The surface this minibinder covers on its target, a bacterial Tc1-like transposase DDE domain-containing protein, is made of two short stretches of strand, the loops beside them, and the end of the last helix with its trailing tail. It mixes greasy side chains with polar groups and exposed backbone.

The target sequence: MVSRYAADIELALTKSPVVISHQFQLTLTSSTTGYIEVLVLFQNGSKLSVFEFLRYSNTAVSREKYRYQFMNSKDQEIFRYDNAPHHKSVSSFPHHKHIENKVYDSIAPSLTEVLKEAECQILGLPLK

The 72-residue starting binder: SFKERLAAYLKHKKPLEELAEKIENAKSLEEKIKALQNSEIYKKTKDKVVKEFLKDLEKFLKEWIEYVKKKN

Computed backbone of the complex, before any changes:
């Protein structure tokens, strides 16, 4: 199940119109846990750093922890999504979004949704 | 295959980054598509990897026009 989850992520990256390259690593830490690390390079030199800690079985994959960080070509953070439990004041705790060092409420996004947001930033399109 | 895309990107880095900036800064979807279609790299590149990448980008921008029309 987890290998299919990882393959679906790689497929999404290869279909993106702005992704130039990526580095992808799946590391299994037990029979039911592992993590995914991805670094994505985009056509304008910006990057997306992906971390997901996964708990899985034969029938399901759960993303227990995540961090998605979109950075410009000078490695300055443009936005970040994570569920680290450090911002208890947001109503979406532990899920939150950082934009230029400010913290906001956020629903836990899929990686595909984060990719779409990065695509919109890169192409100057409105976020839907 | 990602090694091939990275190699093509590095070979054409400057014109691709210049194009990306023009697309980002264009004020409408139609202007973004025109910026892509009128670019030297879109019209003249002989690199199949770059051609495919730019055609996929063009498709994405055109599909975005259809998405915006559905919201209206």

All structures and outcomes here are computed rather than measured, with each effect taken from comparing how predicted interfaces score. Every round is judged against the parent, meaning the best design so far.

Round 1 makes the swap F60Y in helix 4 of the binder. Phe60 has no contacts to assign, because the starting design cannot be placed reliably on the target. The swap is predicted to be advantageous, and this design becomes the parent. Tyr60 rests on the target's Pro17 and Leu123 and hydrogen bonds to Glu119. The ring suits the two nonpolar neighbours, and the added hydroxyl probably helps fix its position.

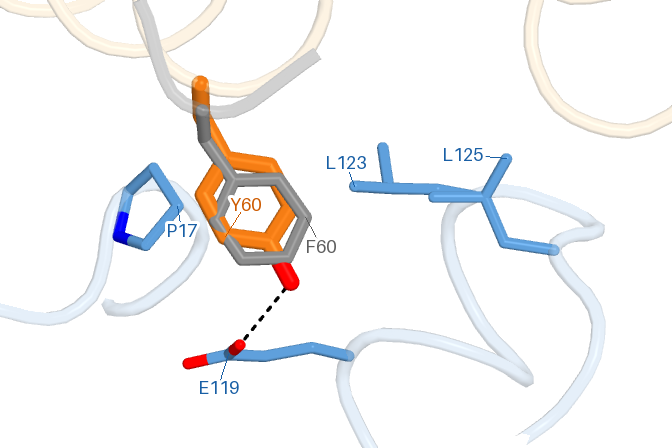
F60Y is shown with the old side chain in gray, the new one in orange, and target residues Pro17, Glu119, Leu123 and Leu125 in blue. Dashes in these pictures mark polar contacts in a single prediction; the description keeps to bonds found in a majority of the models.

Round 2 tries R5N+L16I+L57F. In the binder's helix 1, Arg5 hydrogen bonds to the backbone of target Val19 and Leu16 grazes Gln43, while Leu57 in helix 4 lies against target Leu123. The variant ranks far lower and is dropped. No dependable binding mode remains. Asparagine may be too short to reach the backbone, or phenylalanine may crowd Leu123, but the three effects cannot be separated.

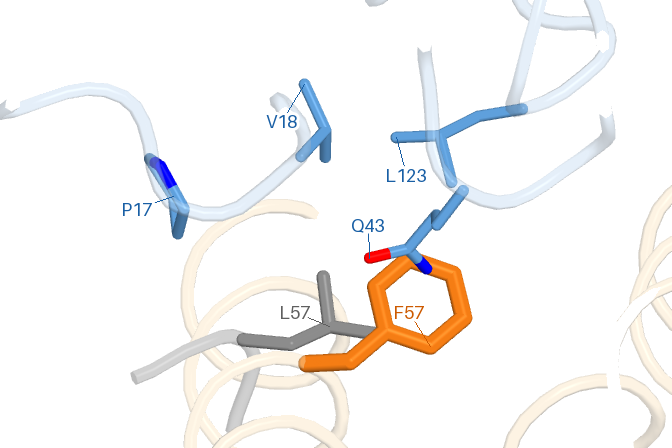
L57F is shown with target Pro17, Val18, Gln43 and Leu123.

Round 3 combines Y9F+K32Y+Y60F. Tyr9 in helix 1 sits on the target's Ile20, Leu41 and Gln43. Lys32 in helix 2 hydrogen bonds to the backbone of target Leu123 and Gly124 and leans on Leu125, and Tyr60 holds its contacts from round 1. The set is predicted to be severely damaging, so the parent stays. The binder again has no settled placement. Undoing the helpful swap at 60 plausibly contributes, though either of the others could too.

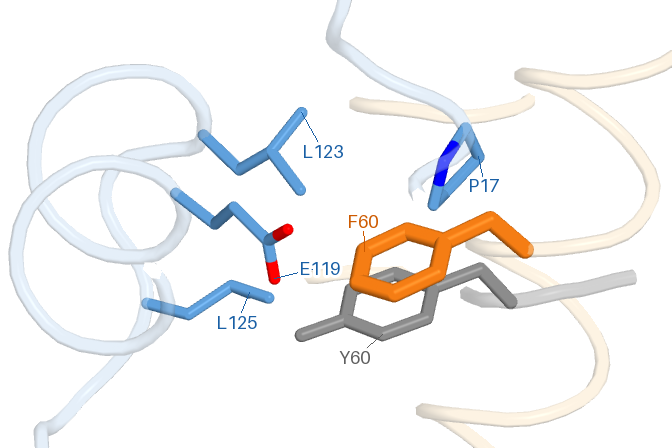
Y60F appears beside target Pro17, Glu119, Leu123 and Leu125.

Round 4 tests F53V in helix 4, where Phe53 touches the target's Pro17, Val18, Ile20 and Gln43. The swap is predicted to be tolerated, with no real gain, and is not kept. Val53 makes no consistent contact, and binder Arg5 loses its bond to the Val19 backbone. The ring apparently contributes less than its broad footprint suggests.

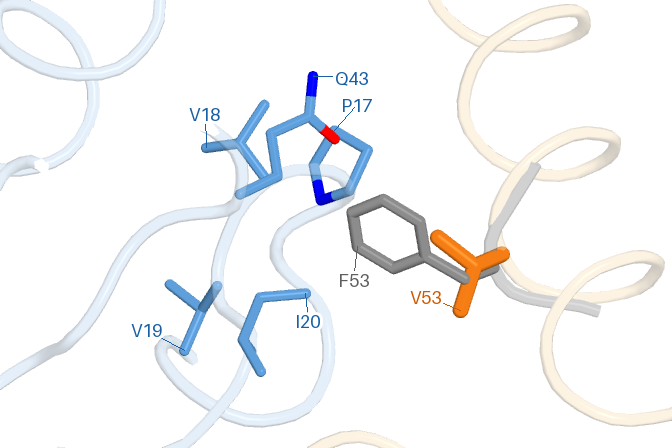
F53V is drawn with target Pro17, Val18, Val19, Ile20 and Gln43.

Round 5 brings in Y67E near the end of helix 4, where Tyr67 only brushes target Lys128. The result is about level by the score, and the parent stands. Glu67 forms a salt bridge with Lys128, and binder Trp64 gains a contact with target Lys116. However, binder Lys71 now lies near Lys128, and that repulsion may offset any benefit.

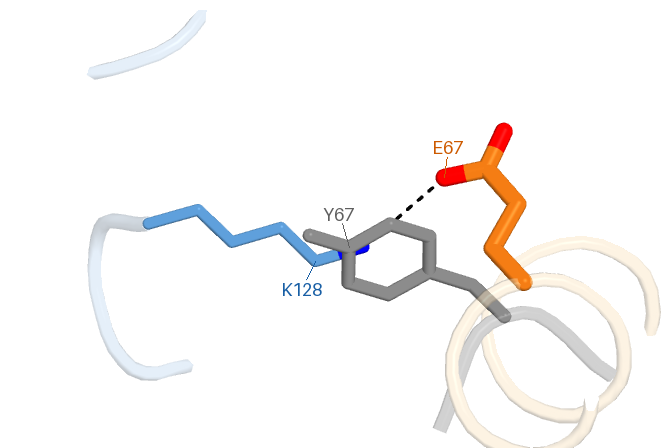
Y67E is shown next to target Lys128.

Round 6 makes F2Q at the start of helix 1, where Phe2 lies across the target's Thr14, Ile20, Ser21 and His22. The variant is superior by the score and becomes the parent. Gln2 stays against Ser21 and His22 and hydrogen bonds to both the backbone and the side chain of His22. This polar stretch of strand seems better served by an amide than by a ring that only covers it.

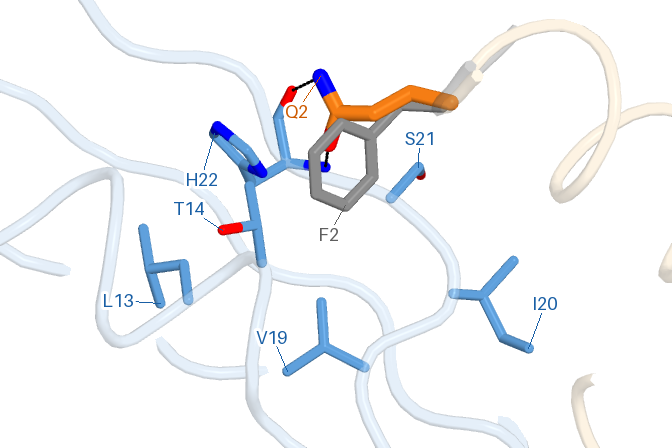
F2Q is shown among target residues including Thr14, Ile20, Ser21 and His22.

Round 7 tries E24F in helix 1, replacing a glutamate that rests on target Leu123. It ranks about the same and is set aside. Phe24 spreads over the target's Gln121, Leu123 and Gly124, so extra coverage at this spot appears to be worth little.

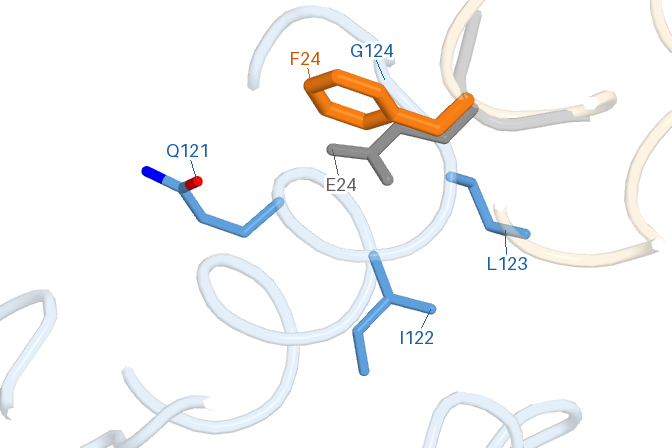
E24F is drawn with target Gln121, Ile122, Leu123 and Gly124.

Round 8 tests Y67L, and in the current parent Tyr67 lies against target Lys128. The swap is predicted to be neutral, so tyrosine stays. Leu67 has no lasting contact with the target, which suggests that the contact with Lys128 is dispensable.

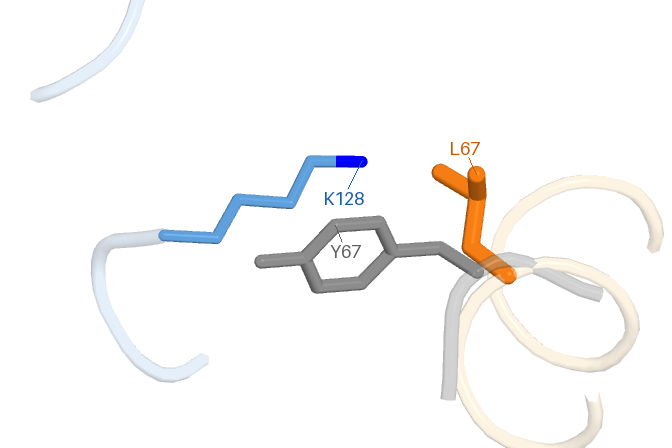
Y67L appears alongside target Lys128.

Round 9 makes W64Y in helix 4, where Trp64 meets the target's tail at Leu125, Pro126 and Lys128. The design ranks level with the parent and is not adopted. Tyr64 still touches Leu125 and Lys128 and hydrogen bonds to the Pro126 backbone. The new bond may roughly repay the loss of ring surface.

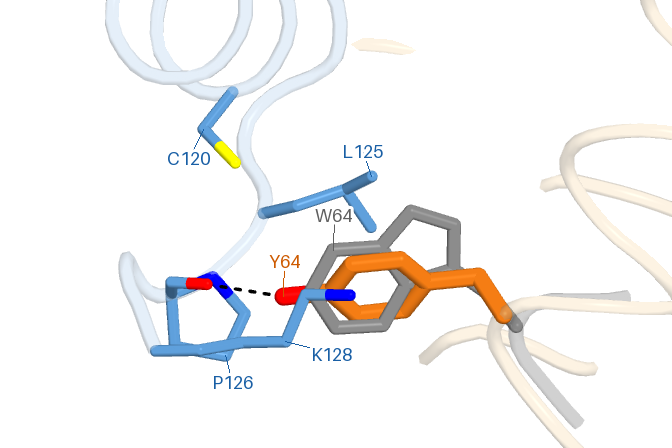
W64Y is shown with target Cys120, Leu125, Pro126 and Lys128.

Round 10 combines A20R+E24I+K32R. Ala20 in helix 1 touches target Asn44, Glu24 touches Leu123, and Lys32 bonds to the target backbone at Leu123 and Gly124. The variant is far inferior by the score and is discarded. It yields no trustworthy complex from which to read contacts. Arginine might fit poorly where lysine's compact amino group meets the end of the target helix, but no swap is isolated here.

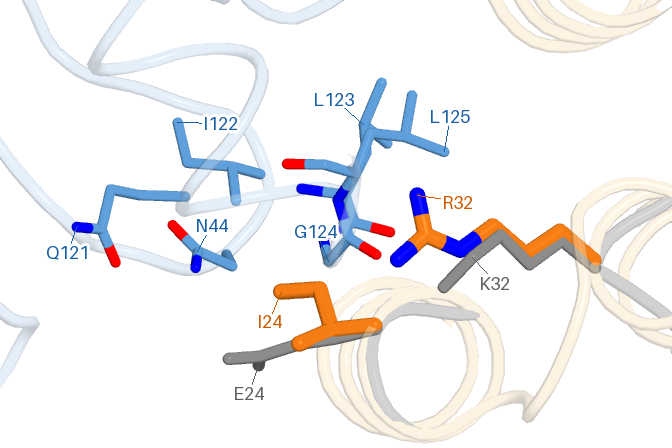
K32R and E24I, with the variant laid onto the earlier design's pose, are shown near target Asn44 and Gln121 through Leu125.

Round 11 tries A20S, altering the methyl group that sits on target Asn44. This ranks higher and is carried forward. Ser20 contacts both Gln43 and Asn44 and hydrogen bonds to Gln43. The likely reason is that this loop presents amide side chains, which a hydroxyl can engage and alanine cannot.

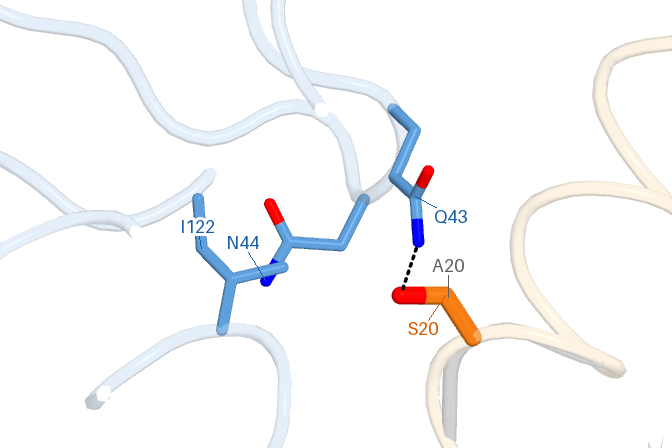
A20S is drawn beside target Gln43, Asn44 and Ile122.

Round 12 tests E17F in helix 1, where Glu17 also lies against target Asn44. The swap is predicted to be tolerated without improving anything, and the parent is unchanged. Phe17 covers Asn44 and reaches Gly45, apparently too modest an addition to matter in this design.

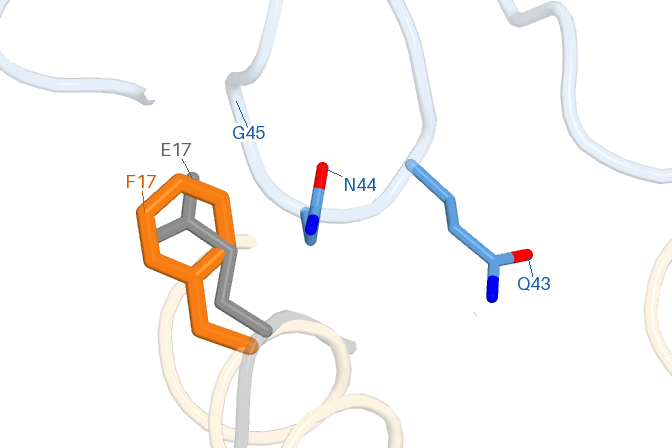
E17F appears with target Gln43, Asn44 and Gly45.

Round 13 makes S20H, replacing the serine that bonds to target Gln43 and touches Asn44. It is predicted to be advantageous and gives the new parent. His20 keeps the same partners and the hydrogen bond. Meanwhile binder Ile23 gains contact with target Leu123, Tyr9 leaves Gln43, and Glu24 eases off Ile122 and Leu123. The larger side chain may seat helix 1 a little differently, though the contacts do not settle why that helps.

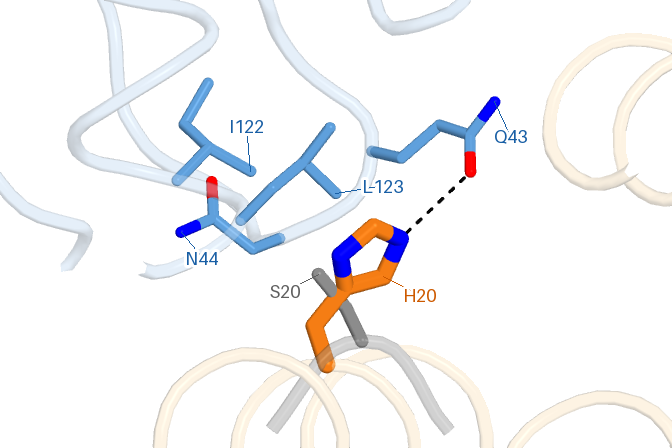
S20H is shown with target Gln43, Asn44, Ile122 and Leu123.

Round 14 tries Y67W, enlarging the ring that rests on target Lys128. The two designs are about equal by the score, so Tyr67 remains. Trp67 simply makes the same contact. With glutamate, leucine and tryptophan all neutral, this position looks peripheral.

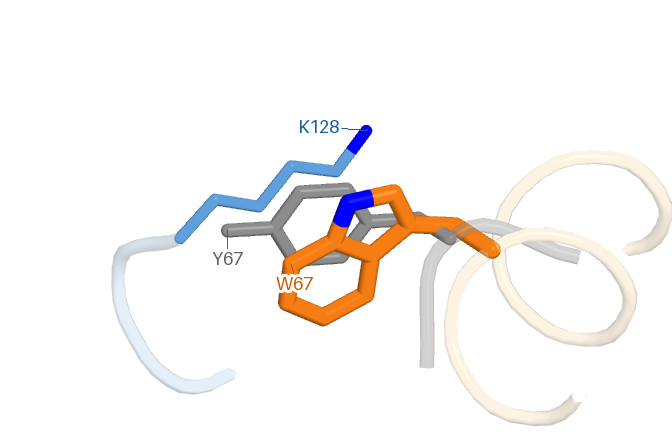
Y67W is drawn next to target Lys128.

Round 15 tests Y9F alone, with Tyr9 now lying on the target's Ile20, Leu41 and Gly45. The swap is predicted to be strongly damaging and is rejected. Phe9 keeps Ile20 and Leu41 and touches Gln43 in place of Gly45, while binder Ile23 loses target Leu123. The hydroxyl seems important, perhaps for positioning the helix, but it shows no hydrogen bond to the target and the contacts do not explain so large a drop. This swap may also have contributed in round 3.

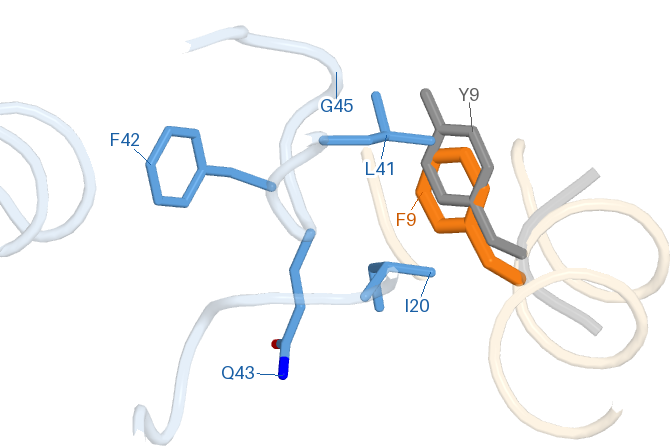
Y9F is shown among target Ile20, Leu41, Phe42, Gln43 and Gly45.

Round 16 makes E24R, where Glu24 now only skims the target from Gln121 to Gly124. It ranks alongside the parent and is not retained. Arg24 settles against Ile122 and Leu123. Since even reversing the charge changes little, electrostatics here are probably unimportant.

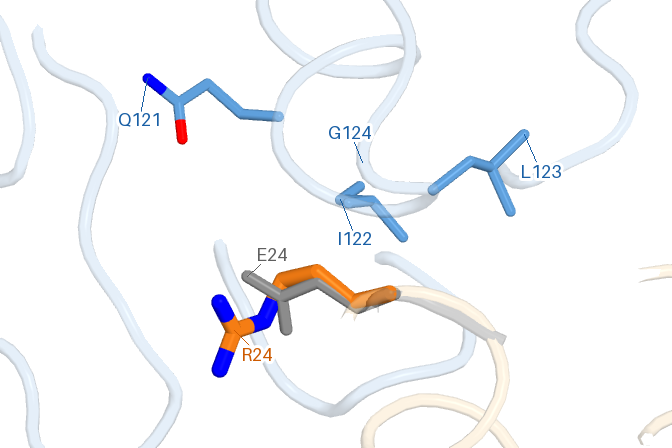
E24R appears beside target Gln121, Ile122, Leu123 and Gly124.

Round 17 combines E17F+E24L+F53M. Glu17 makes only glancing contact with the target's Asn44, Gly45 and Ser73, Glu24 skims Gln121 through Gly124, and Phe53 rests on Ile20 and Gln43. The combination is superior by the score, and all three swaps are kept. Phe17 lies on Asn44 and Gly45, Leu24 remains at the fringe, and Met53 touches just Ile20. E17F was neutral on an earlier parent, so the gain may come from the other swaps, the changed background or small effects adding up.

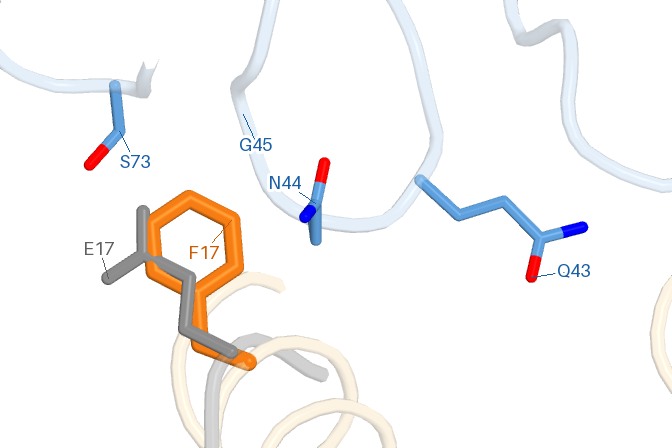
E17F is drawn with target Gln43, Asn44, Gly45 and Ser73.

That design is the best overall. It carries F2Q+E17F+A20H+E24L+F53M+F60Y, ranks far higher than the start, and has a confidently predicted interface.

Its sequence: SQKERLAAYLKHKKPLFELHEKILNAKSLEEKIKALQNSEIYKKTKDKVVKEMLKDLEKYLKEWIEYVKKKN

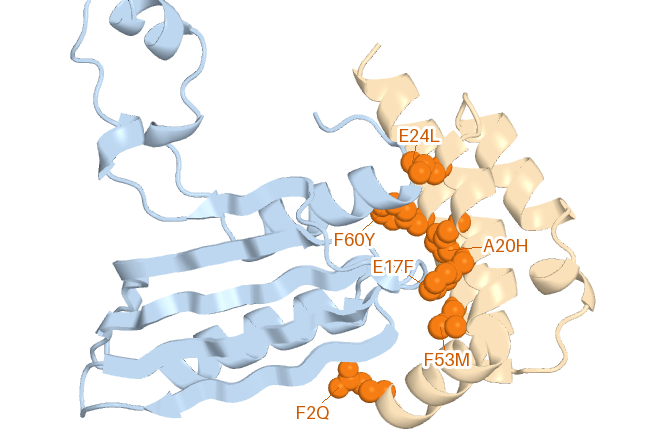
The whole final complex is shown with the target in pale blue, the binder in pale orange, and the side chains that differ from the start as orange spheres.

For this target, the predictions favor nonpolar packing around Ile20, Leu123 and Leu125, supported by well-placed polar groups. On the binder, that means an amide at 2 to pair with target His22, tyrosine at 9 over Ile20 and Leu41, and a hydrogen-bonding residue at 20 for Gln43, with histidine ahead of serine. Position 60 wants tyrosine against target Pro17 and Leu123, although its early bond to Glu119 is not seen in the final model.

Binder Arg5 and Lys32, which bond to target backbone, and Leu57, which sits on Leu123, are sensible to keep, bearing in mind that they were changed only in groups. Binder positions 24, 53, 64 and 67 are more forgiving, and Phe17, Leu24 and Met53 are favored as a set. The predictions argue against trading either Tyr9 or Tyr60 for phenylalanine, and against expecting a lone larger ring or salt bridge at the rim to improve the design.